# A nanobody against a TusA family sulfurtransferase

The target was a sulfurtransferase of the TusA family: MNKESETIPDKTIDCIGLFCPIPIFNTTEAINTIEIGEVLEVLTDDPASTHDIPRWAKRTGHKFLKFEDLGDNYRFLIERTK

The starting binder was a nanobody (VHH): EVKLVESGGGLVQPGGSLRLSCAASGSLSSFALVGWYRQTPGKQRDLVADISIAGYTAYGDSVKGRFTISRDNTKNTVYLQMNSLKPEDTAVYYCYGWGALGRDYWGQGTQVTVSS

Predicted complex (target, then binder):
């Protein structure tokens, strides 16, 4: 089964209207509120987040499951690994 | 499966310039980040530059102001313009992509040698 295409997030945070670095702060705080193996959904509209969130996930070692450009915002799915 | 192929490496004198190209066999938009790493013998691969789908960039400290990353989505190609080259820039340069599946995609590498 393709985990990324059918993943239902365990928590969603809405960062639409927020600018760098606030979405990273909120994502960092939120990932620690879910259990290891659970999935965080992050919604943003600041284009900087398309660089910042993937780099944050890569740097922290959390699994970057999905990125979608939804036209008027962006959607990220990240699985907590530690 | 997407493949990344580098070109443009070679031998250049200090102070010279080179332009590296990385052609993707699929769509570059498959990657959340694309860019370049470099490696010298006995060391880890270091970030040179990367660029997001929205065009946001980051550079390694030692190349800021001298190197420029860009992308051309119509050609599925990422470029690294390297100016004011120094002997310390001598390395194998790898094109790098990081996709939605959390996987690393690496090119085979192209040698850049900066020497008198």
């Amino acid at each position: 089964m393709n985990k990324e295409s059918e993943t239902i997030p365990d928590k969603t945070i809405d960062c639409i209207g927020l600018f760098c670095p606030i979405p990273i702060f909120n994502t960092t705080e939120a990932i620690n509120t879910i259990e290891i193996g659970e999935v965080l959904e992050v919604l943003t509209d600041d284009p900087a987040s398309t660089h910042d969130i993937p780099r944050w996930a890569k740097r922290t070692g959390h699994k970057f499951l999905k990125f979608e450009d939804l036209g008027d915002n962006y959607r990220f799915l990240i699985e907590r690994t530690k | 499966e997407v493949k990344l192929v580098e070109s443009g490496g070679g031998l250049v004198q200090p102070g010279g310039s080179l332009r590296l190209s990385c052609a993707a066999s699929g769509s570059l938009s498959s990657f959340a980040l694309v860019g370049w790493y470099r490696q010298t013998p006995g060391k880890q691969r270091d970030l040179v530059a990367d660029i997001s789908i929205a065009g946001y960039t980051a550079y390694g400290d030692s190349v800021k102001g001298r190197f420029t990353i860009s992308r051309d989505n119509t050609k599925n190609t990422v470029y690294l313009q390297m100016n004011s080259l120094k002997p310390e820039d001598t390395a194998v340069y790898y094109c790098y992509g990081w996709g939605a599946l959390g996987r690393d995609y690496w090119g085979q590498g192209t040698q850049v040698t900066v020497s008198s």

The site combined a helical surface of the target, including P47, T50, H51, P54, R55 and K58, with strands carrying F64 through F67 and Y74. The nanobody's CDR2 loop lay mainly against the helical part, where its D50 made a hydrogen bond to target H51 and a salt bridge with target R55. CDR1 and CDR3 reached both helix and strand. Numbering runs sequentially along each chain and follows no antibody scheme.

All structures and outcomes described here were predicted by a model, and none was measured. At each step, a script mutated the best design so far, called the template.

## CDR3 at the strand and CDR2 at the helix

Step 1, A100T, was predicted to boost binding and became the template. In CDR3, alanine had only grazed target F64 and L65, whereas threonine packed against both and reached F67. Binder A32 also met target F67. The slightly larger side chain probably filled space along this hydrophobic strand.

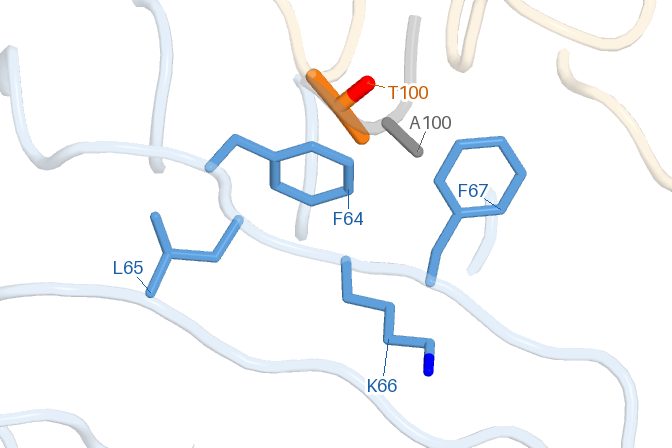
A100T beside target F64, L65 and F67, with the old side chain gray, the new one orange and target residues blue. Dashes in these pictures mark polar contacts in a single prediction; the text goes by what most predictions agree on, which may be fewer bonds.

Step 2, A58G, came out ahead in the prediction and was kept. This CDR2 alanine had rested against target H51, which glycine hardly touched. Reduced contact does not itself explain a gain, but removing the methyl group may have eased crowding or freed the backbone.

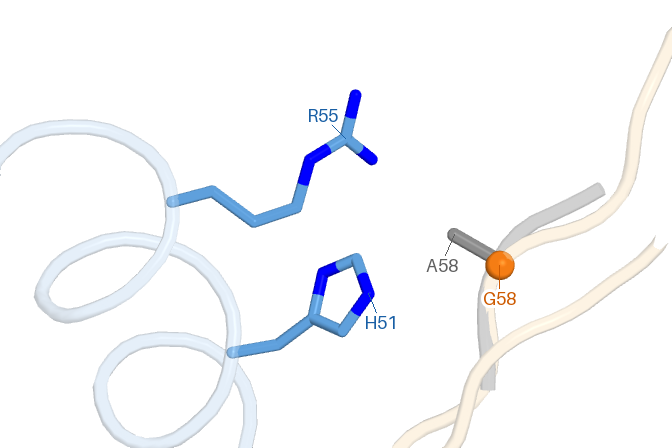
A58G near target H51 and R55.

Step 3, S52T, fell far behind and was discarded. The CDR2 serine had hydrogen-bonded to target T50 while fitting against T50 and H51. Threonine retains a hydroxyl, so its extra methyl may have been the difficulty, but the model gave no reliable complex in which to check.

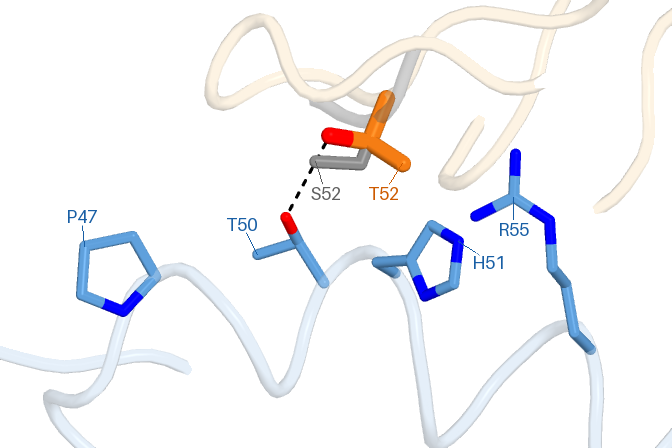
S52T among target P47, T50, H51 and R55.

With G99A in step 4, predicted binding diminished sharply, and the template stood. Both residues merely brushed target F64. Elsewhere, binder L101 gained contact with target L65, and binder A54 lost target Y74. These shifts explain little, though CDR3 may have needed glycine's backbone freedom.

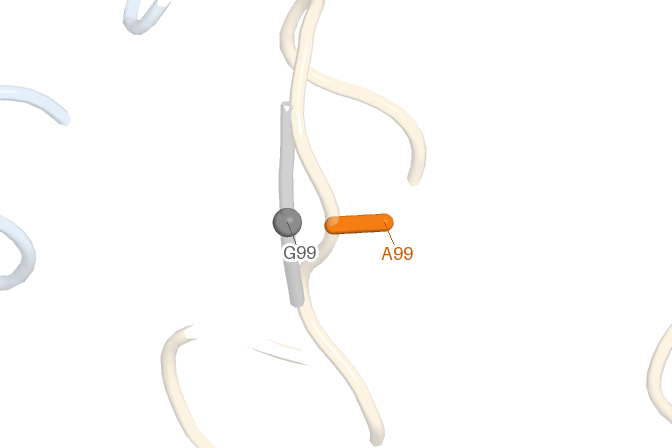
G99A, with no target residue close enough to draw.

## The surface around target T50 and P54

Step 5, L33R/I53L, came out far behind and was dropped. In CDR1, L33 had lain against target H51, P54 and R55, while I53 in CDR2 had touched target T50 and F67. The variant could not be placed with confidence. An arginine near target R55 might be repelled, but neither mutation was tested alone.

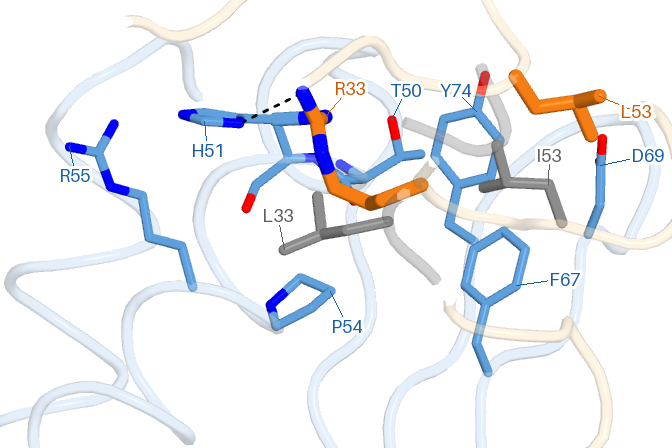
L33R/I53L with target T50, H51, P54, R55 and F67.

Step 6, A54R, was predicted to diminish binding greatly and was not kept. The CDR2 alanine had contacted target P47, T50 and Y74. Arginine gave up P47 but added a salt bridge with target D69 and a hydrogen bond to Y74. Meanwhile, binder A32 lost target F67, and binder T100 lost target L65. Accommodating the long side chain may have cost more than its polar bonds returned.

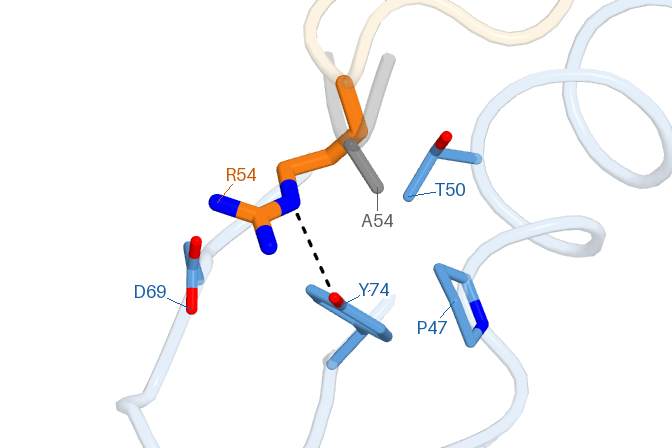
A54R beside target P47, T50, D69 and Y74.

In step 7, W98I came out ahead and joined the template. Tryptophan in CDR3 had covered target P54, A57, K58 and F64, of which isoleucine retained P54 and F64. Binder A32 also lost target P54, and binder A54 lost target P47 and Y74.

In exchange, binder L47 met target R55, the backbone of binder G58 hydrogen-bonded to target H51, and binder T100 formed a backbone-to-backbone hydrogen bond with target F67. The smaller hydrophobic residue apparently let the nanobody settle differently across the site.

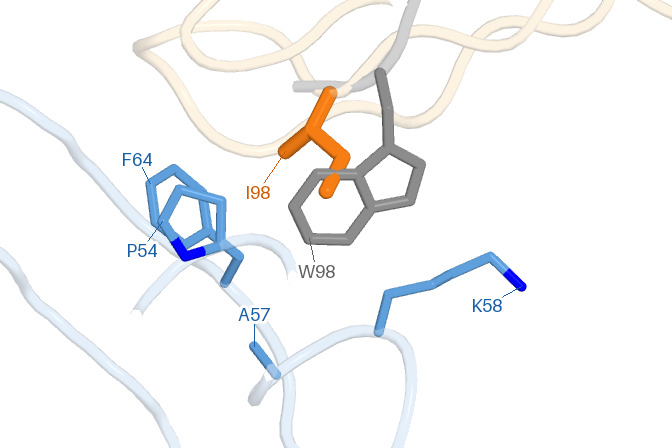
W98I against target P54, A57, K58 and F64.

## Target K58, H51 and the strand edge

Step 8 paired two CDR3 mutations, Y96W/G102N, and finished far behind, so neither was retained. Binder Y96 had leaned on target K58, and the backbone of binder G102 had hydrogen-bonded to that of target L65. No dependable complex emerged, and this step could not separate the two effects.

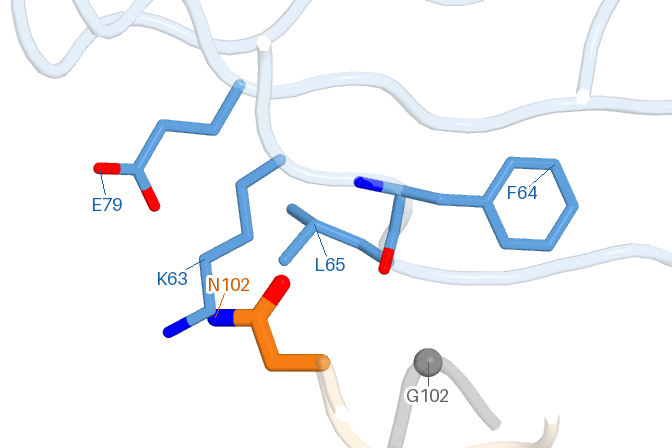
G102N overlaid on the earlier pose, near target K63, F64, L65 and E79.

Step 9, G102S alone, sharply diminished predicted binding and was set aside. The model found no convincing placement, leaving the fate of the backbone bond to target L65 unknown. Even a small side chain may have hindered the loop's approach to the strand.

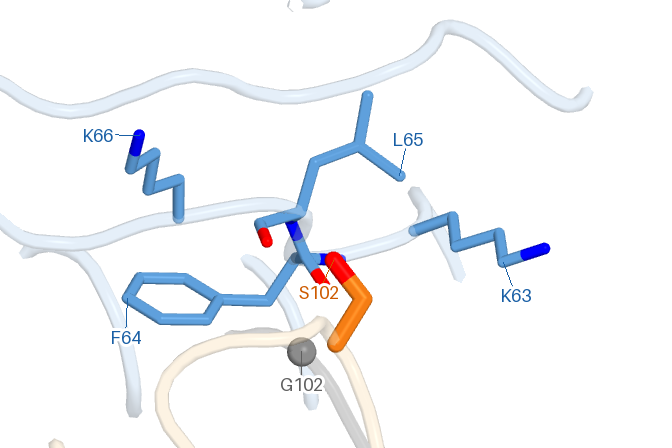
G102S overlaid on the earlier pose, beside target K63 through K66.

Y96S, in step 10, also landed far behind and was discarded. A tyrosine ring can lie along the hydrocarbon stretch of a lysine such as target K58, and serine offers much less surface. That loss was a plausible cause, although the variant's position was too uncertain to confirm it.

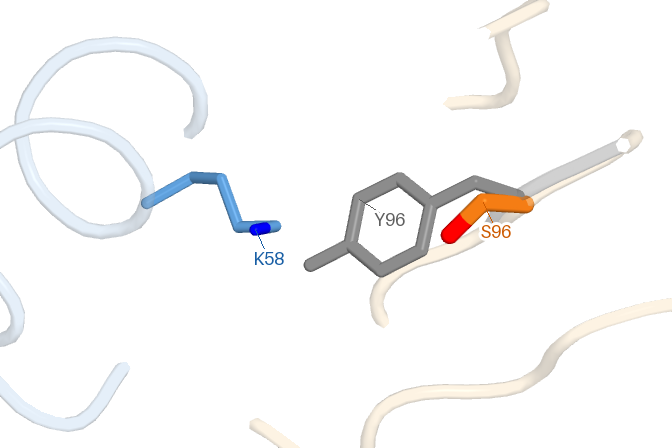
Y96S overlaid on the earlier pose, next to target K58.

Step 11, G58E, was predicted to diminish binding severely, so glycine stayed. Its backbone had bonded to target H51, whereas the glutamate variant had no trustworthy pose. Since glycine had also beaten alanine, limited room or a need for flexibility seemed likely.

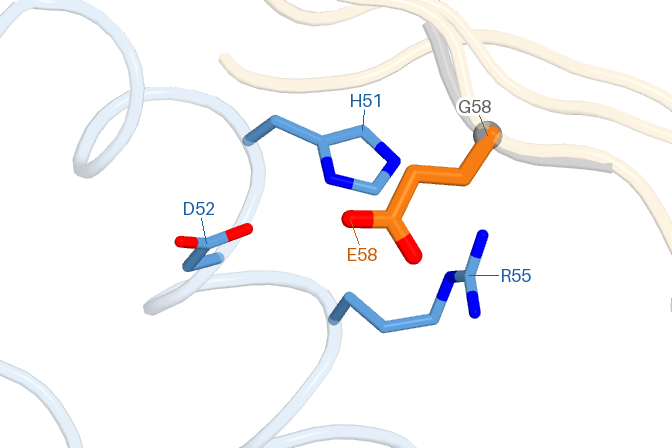
G58E overlaid on the earlier pose, near target H51, D52 and R55.

In step 12, G102Y came out far behind and was rejected. Tyrosine packed against target L65, but glycine's backbone hydrogen bond to that residue disappeared. Side-chain contact seemed a poor substitute for a close approach of the main chain.

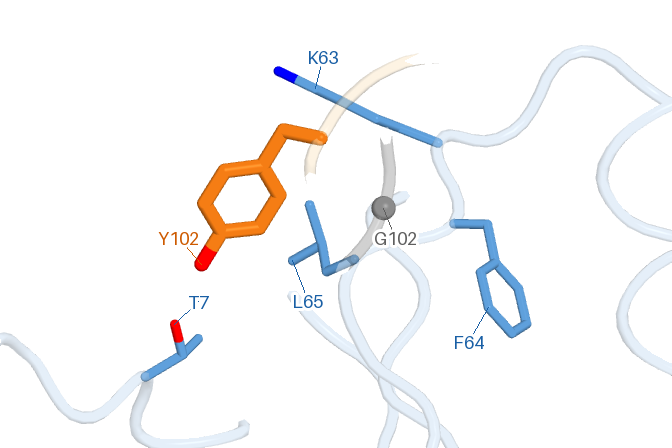
G102Y with target T7, K63, F64 and L65.

Predicted binding dropped steeply with L101G in step 13, leaving the template unchanged. The CDR3 leucine had rested on target K66. Glycine instead bonded to the backbone of target L65, while binder G102 bonded to that of F64. Binder A32 and I98 gained helix contacts, but binder T100 lost both its bond and its packing with target F67, and binder L47 left target R55. The loop appeared to have slipped into a less favorable pairing with the strand.

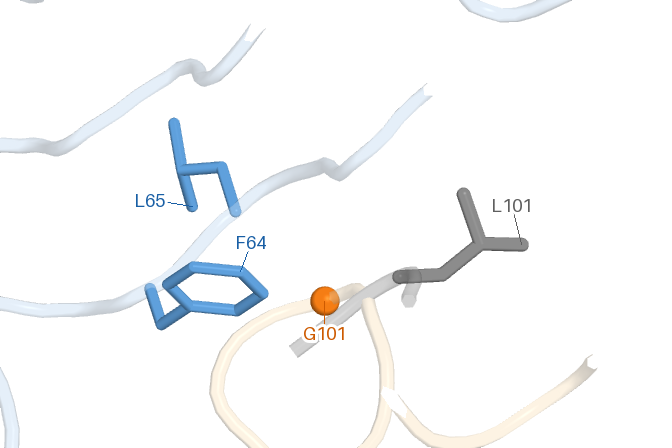
L101G near target F64 and L65, with the old binder overlaid on the new pose.

## The loops across helix and strand

Step 14 applied S52T to the current template, where it again came out far behind and was dropped. This time threonine visibly preserved serine's hydrogen bond to target T50 and its packing with T50 and H51. However, binder L33 lost target H51 and P54, and binder I53 lost target T50. New contacts from binder Y37, Y56 and D104, to target R55, H51 and K58 respectively, did not compensate. The extra methyl probably disturbed the neighboring hydrophobic fit.

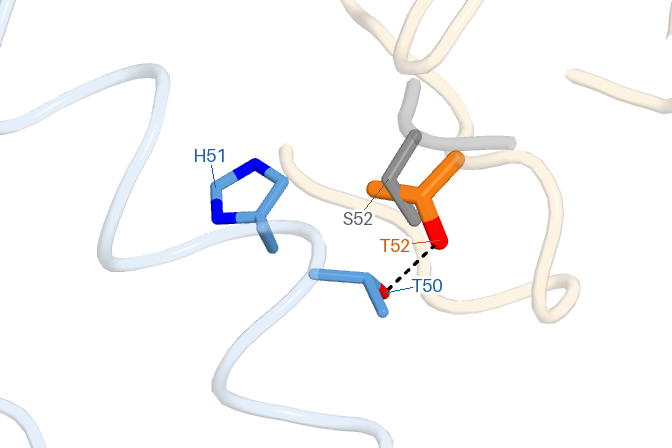
S52T against target T50 and H51.

Step 15, T57Y/L101A, was predicted to boost binding, and both mutations were carried forward. In CDR2, position 57 only skimmed target H51 before and after. Binder A101 gave up leucine's contact with target K66 and lightly touched L65, while binder L33 lost target H51. These contacts do not explain the gain, and neither mutation can be credited alone.

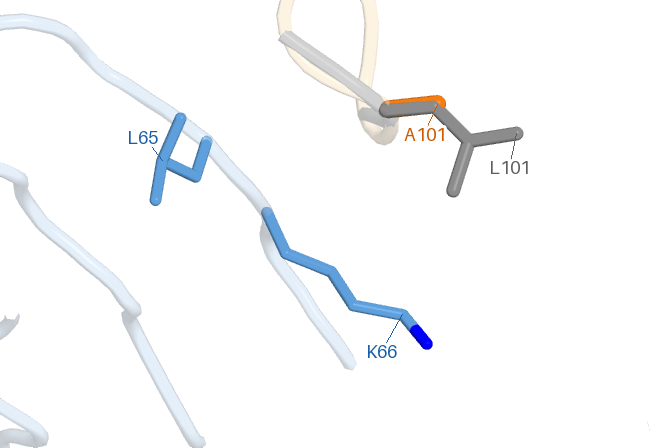
L101A beside target L65 and K66.

A32F, in step 16, trailed the new template by a wide margin and was not adopted. The CDR1 alanine had nestled against target F64 and F67. An aromatic ring might seem to suit such neighbors, but no reliable complex was predicted, suggesting that there was too little room for one.

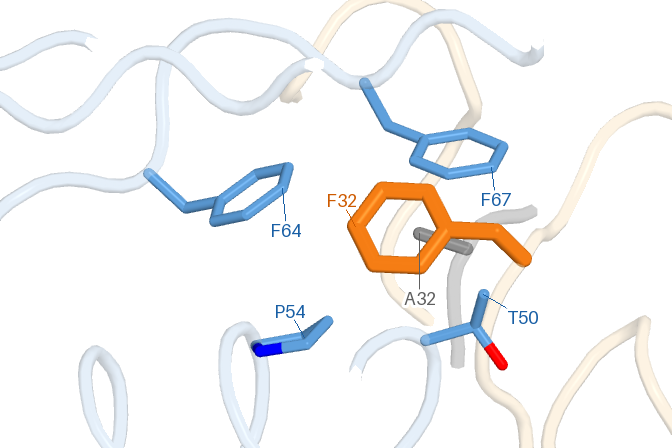
A32F among target T50, P54, F64 and F67.

Step 17, G102D, greatly diminished predicted binding and was discarded. By then, glycine was only in glancing contact with target F64 and L65, yet the aspartate variant could not be confidently positioned. Every replacement here had fared badly, which pointed to loop shape or space more than to any single bond.

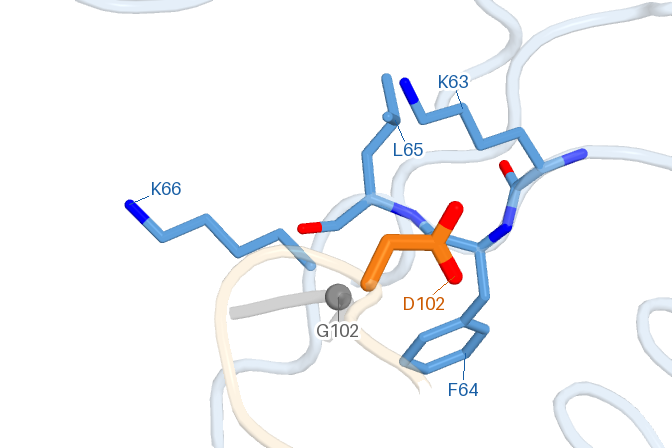
G102D overlaid on the earlier pose, beside target K63 through K66.

In step 18, A54W came out far behind, so alanine remained. Tryptophan kept alanine's contact with target T50 and added D69 and Y74. Binder L33 regained target H51, but binder I53 lost target T50. As with arginine, a large residue here seemed to gain its contacts at the expense of packing elsewhere.

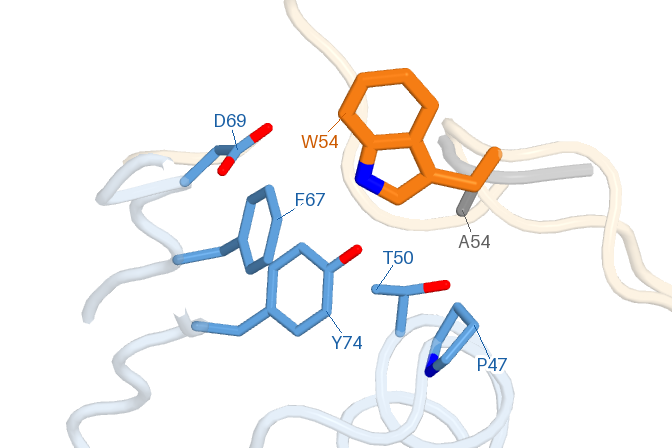
A54W with target P47, T50, F67, D69 and Y74.

Step 19, Y56A/Y96K, was predicted to diminish binding heavily and was rejected. Binder Y56 had covered target P47 and A48, and binder Y96 had lain against target K58, but their replacements scarcely reached the target. Binder L33 and I98 traded helix contacts, binder I53 lost target T50, and binder D104 gained a salt bridge with target K58. Losing aromatic packing probably mattered, though each mutation's share was unknown.

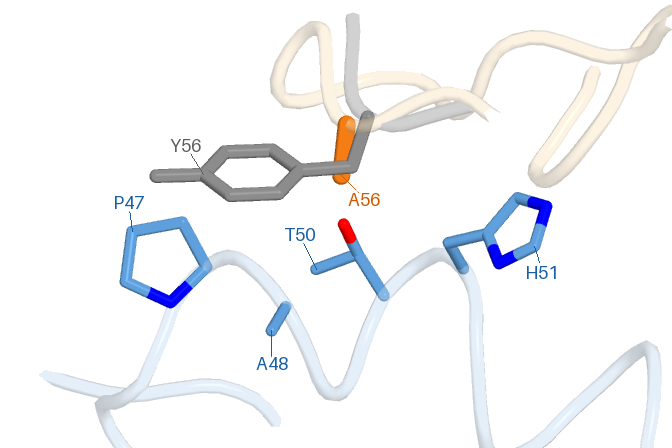
Y56A near target P47, A48, T50 and H51.

## The whole interface

The best design came from step 15 and carried T57Y/A58G/W98I/A100T/L101A. It came out far ahead of the starting nanobody in the prediction, with a confidently modelled interface.

Its sequence was: EVKLVESGGGLVQPGGSLRLSCAASGSLSSFALVGWYRQTPGKQRDLVADISIAGYYGYGDSVKGRFTISRDNTKNTVYLQMNSLKPEDTAVYYCYGIGTAGRDYWGQGTQVTVSS

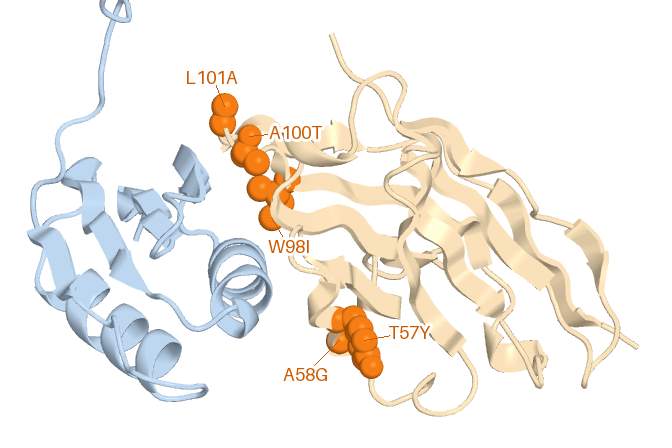
The final complex, with the target pale blue, the binder pale orange and side chains that differ from the start as orange spheres.

Along the target's helical surface, the predictions favored a binder with compact polar residues surrounded by hydrophobic packing. Binder S52 hydrogen-bonded to target T50, and binder D50, which was never varied, paired with target H51 and R55. Binder Y56 covered target P47 and A48, while binder Y37 and Y96 met target K58. The binder's aliphatic L33, L47, I53 and I98 supplied further packing, with isoleucine preferred to tryptophan at 98.

At the strand, the predictions favored a small binder A32 against target F64 and F67, and a threonine at binder position 100, which packed against F67 and bonded to its backbone. They also favored glycine at binder positions 58, 99 and 102, but not at 101. The changes to avoid in the binder were extra bulk at 32, 52 or 54 and loss of the tyrosine at 96. New salt bridges and larger side chains repeatedly failed to improve predicted binding when existing packing was lost along the way.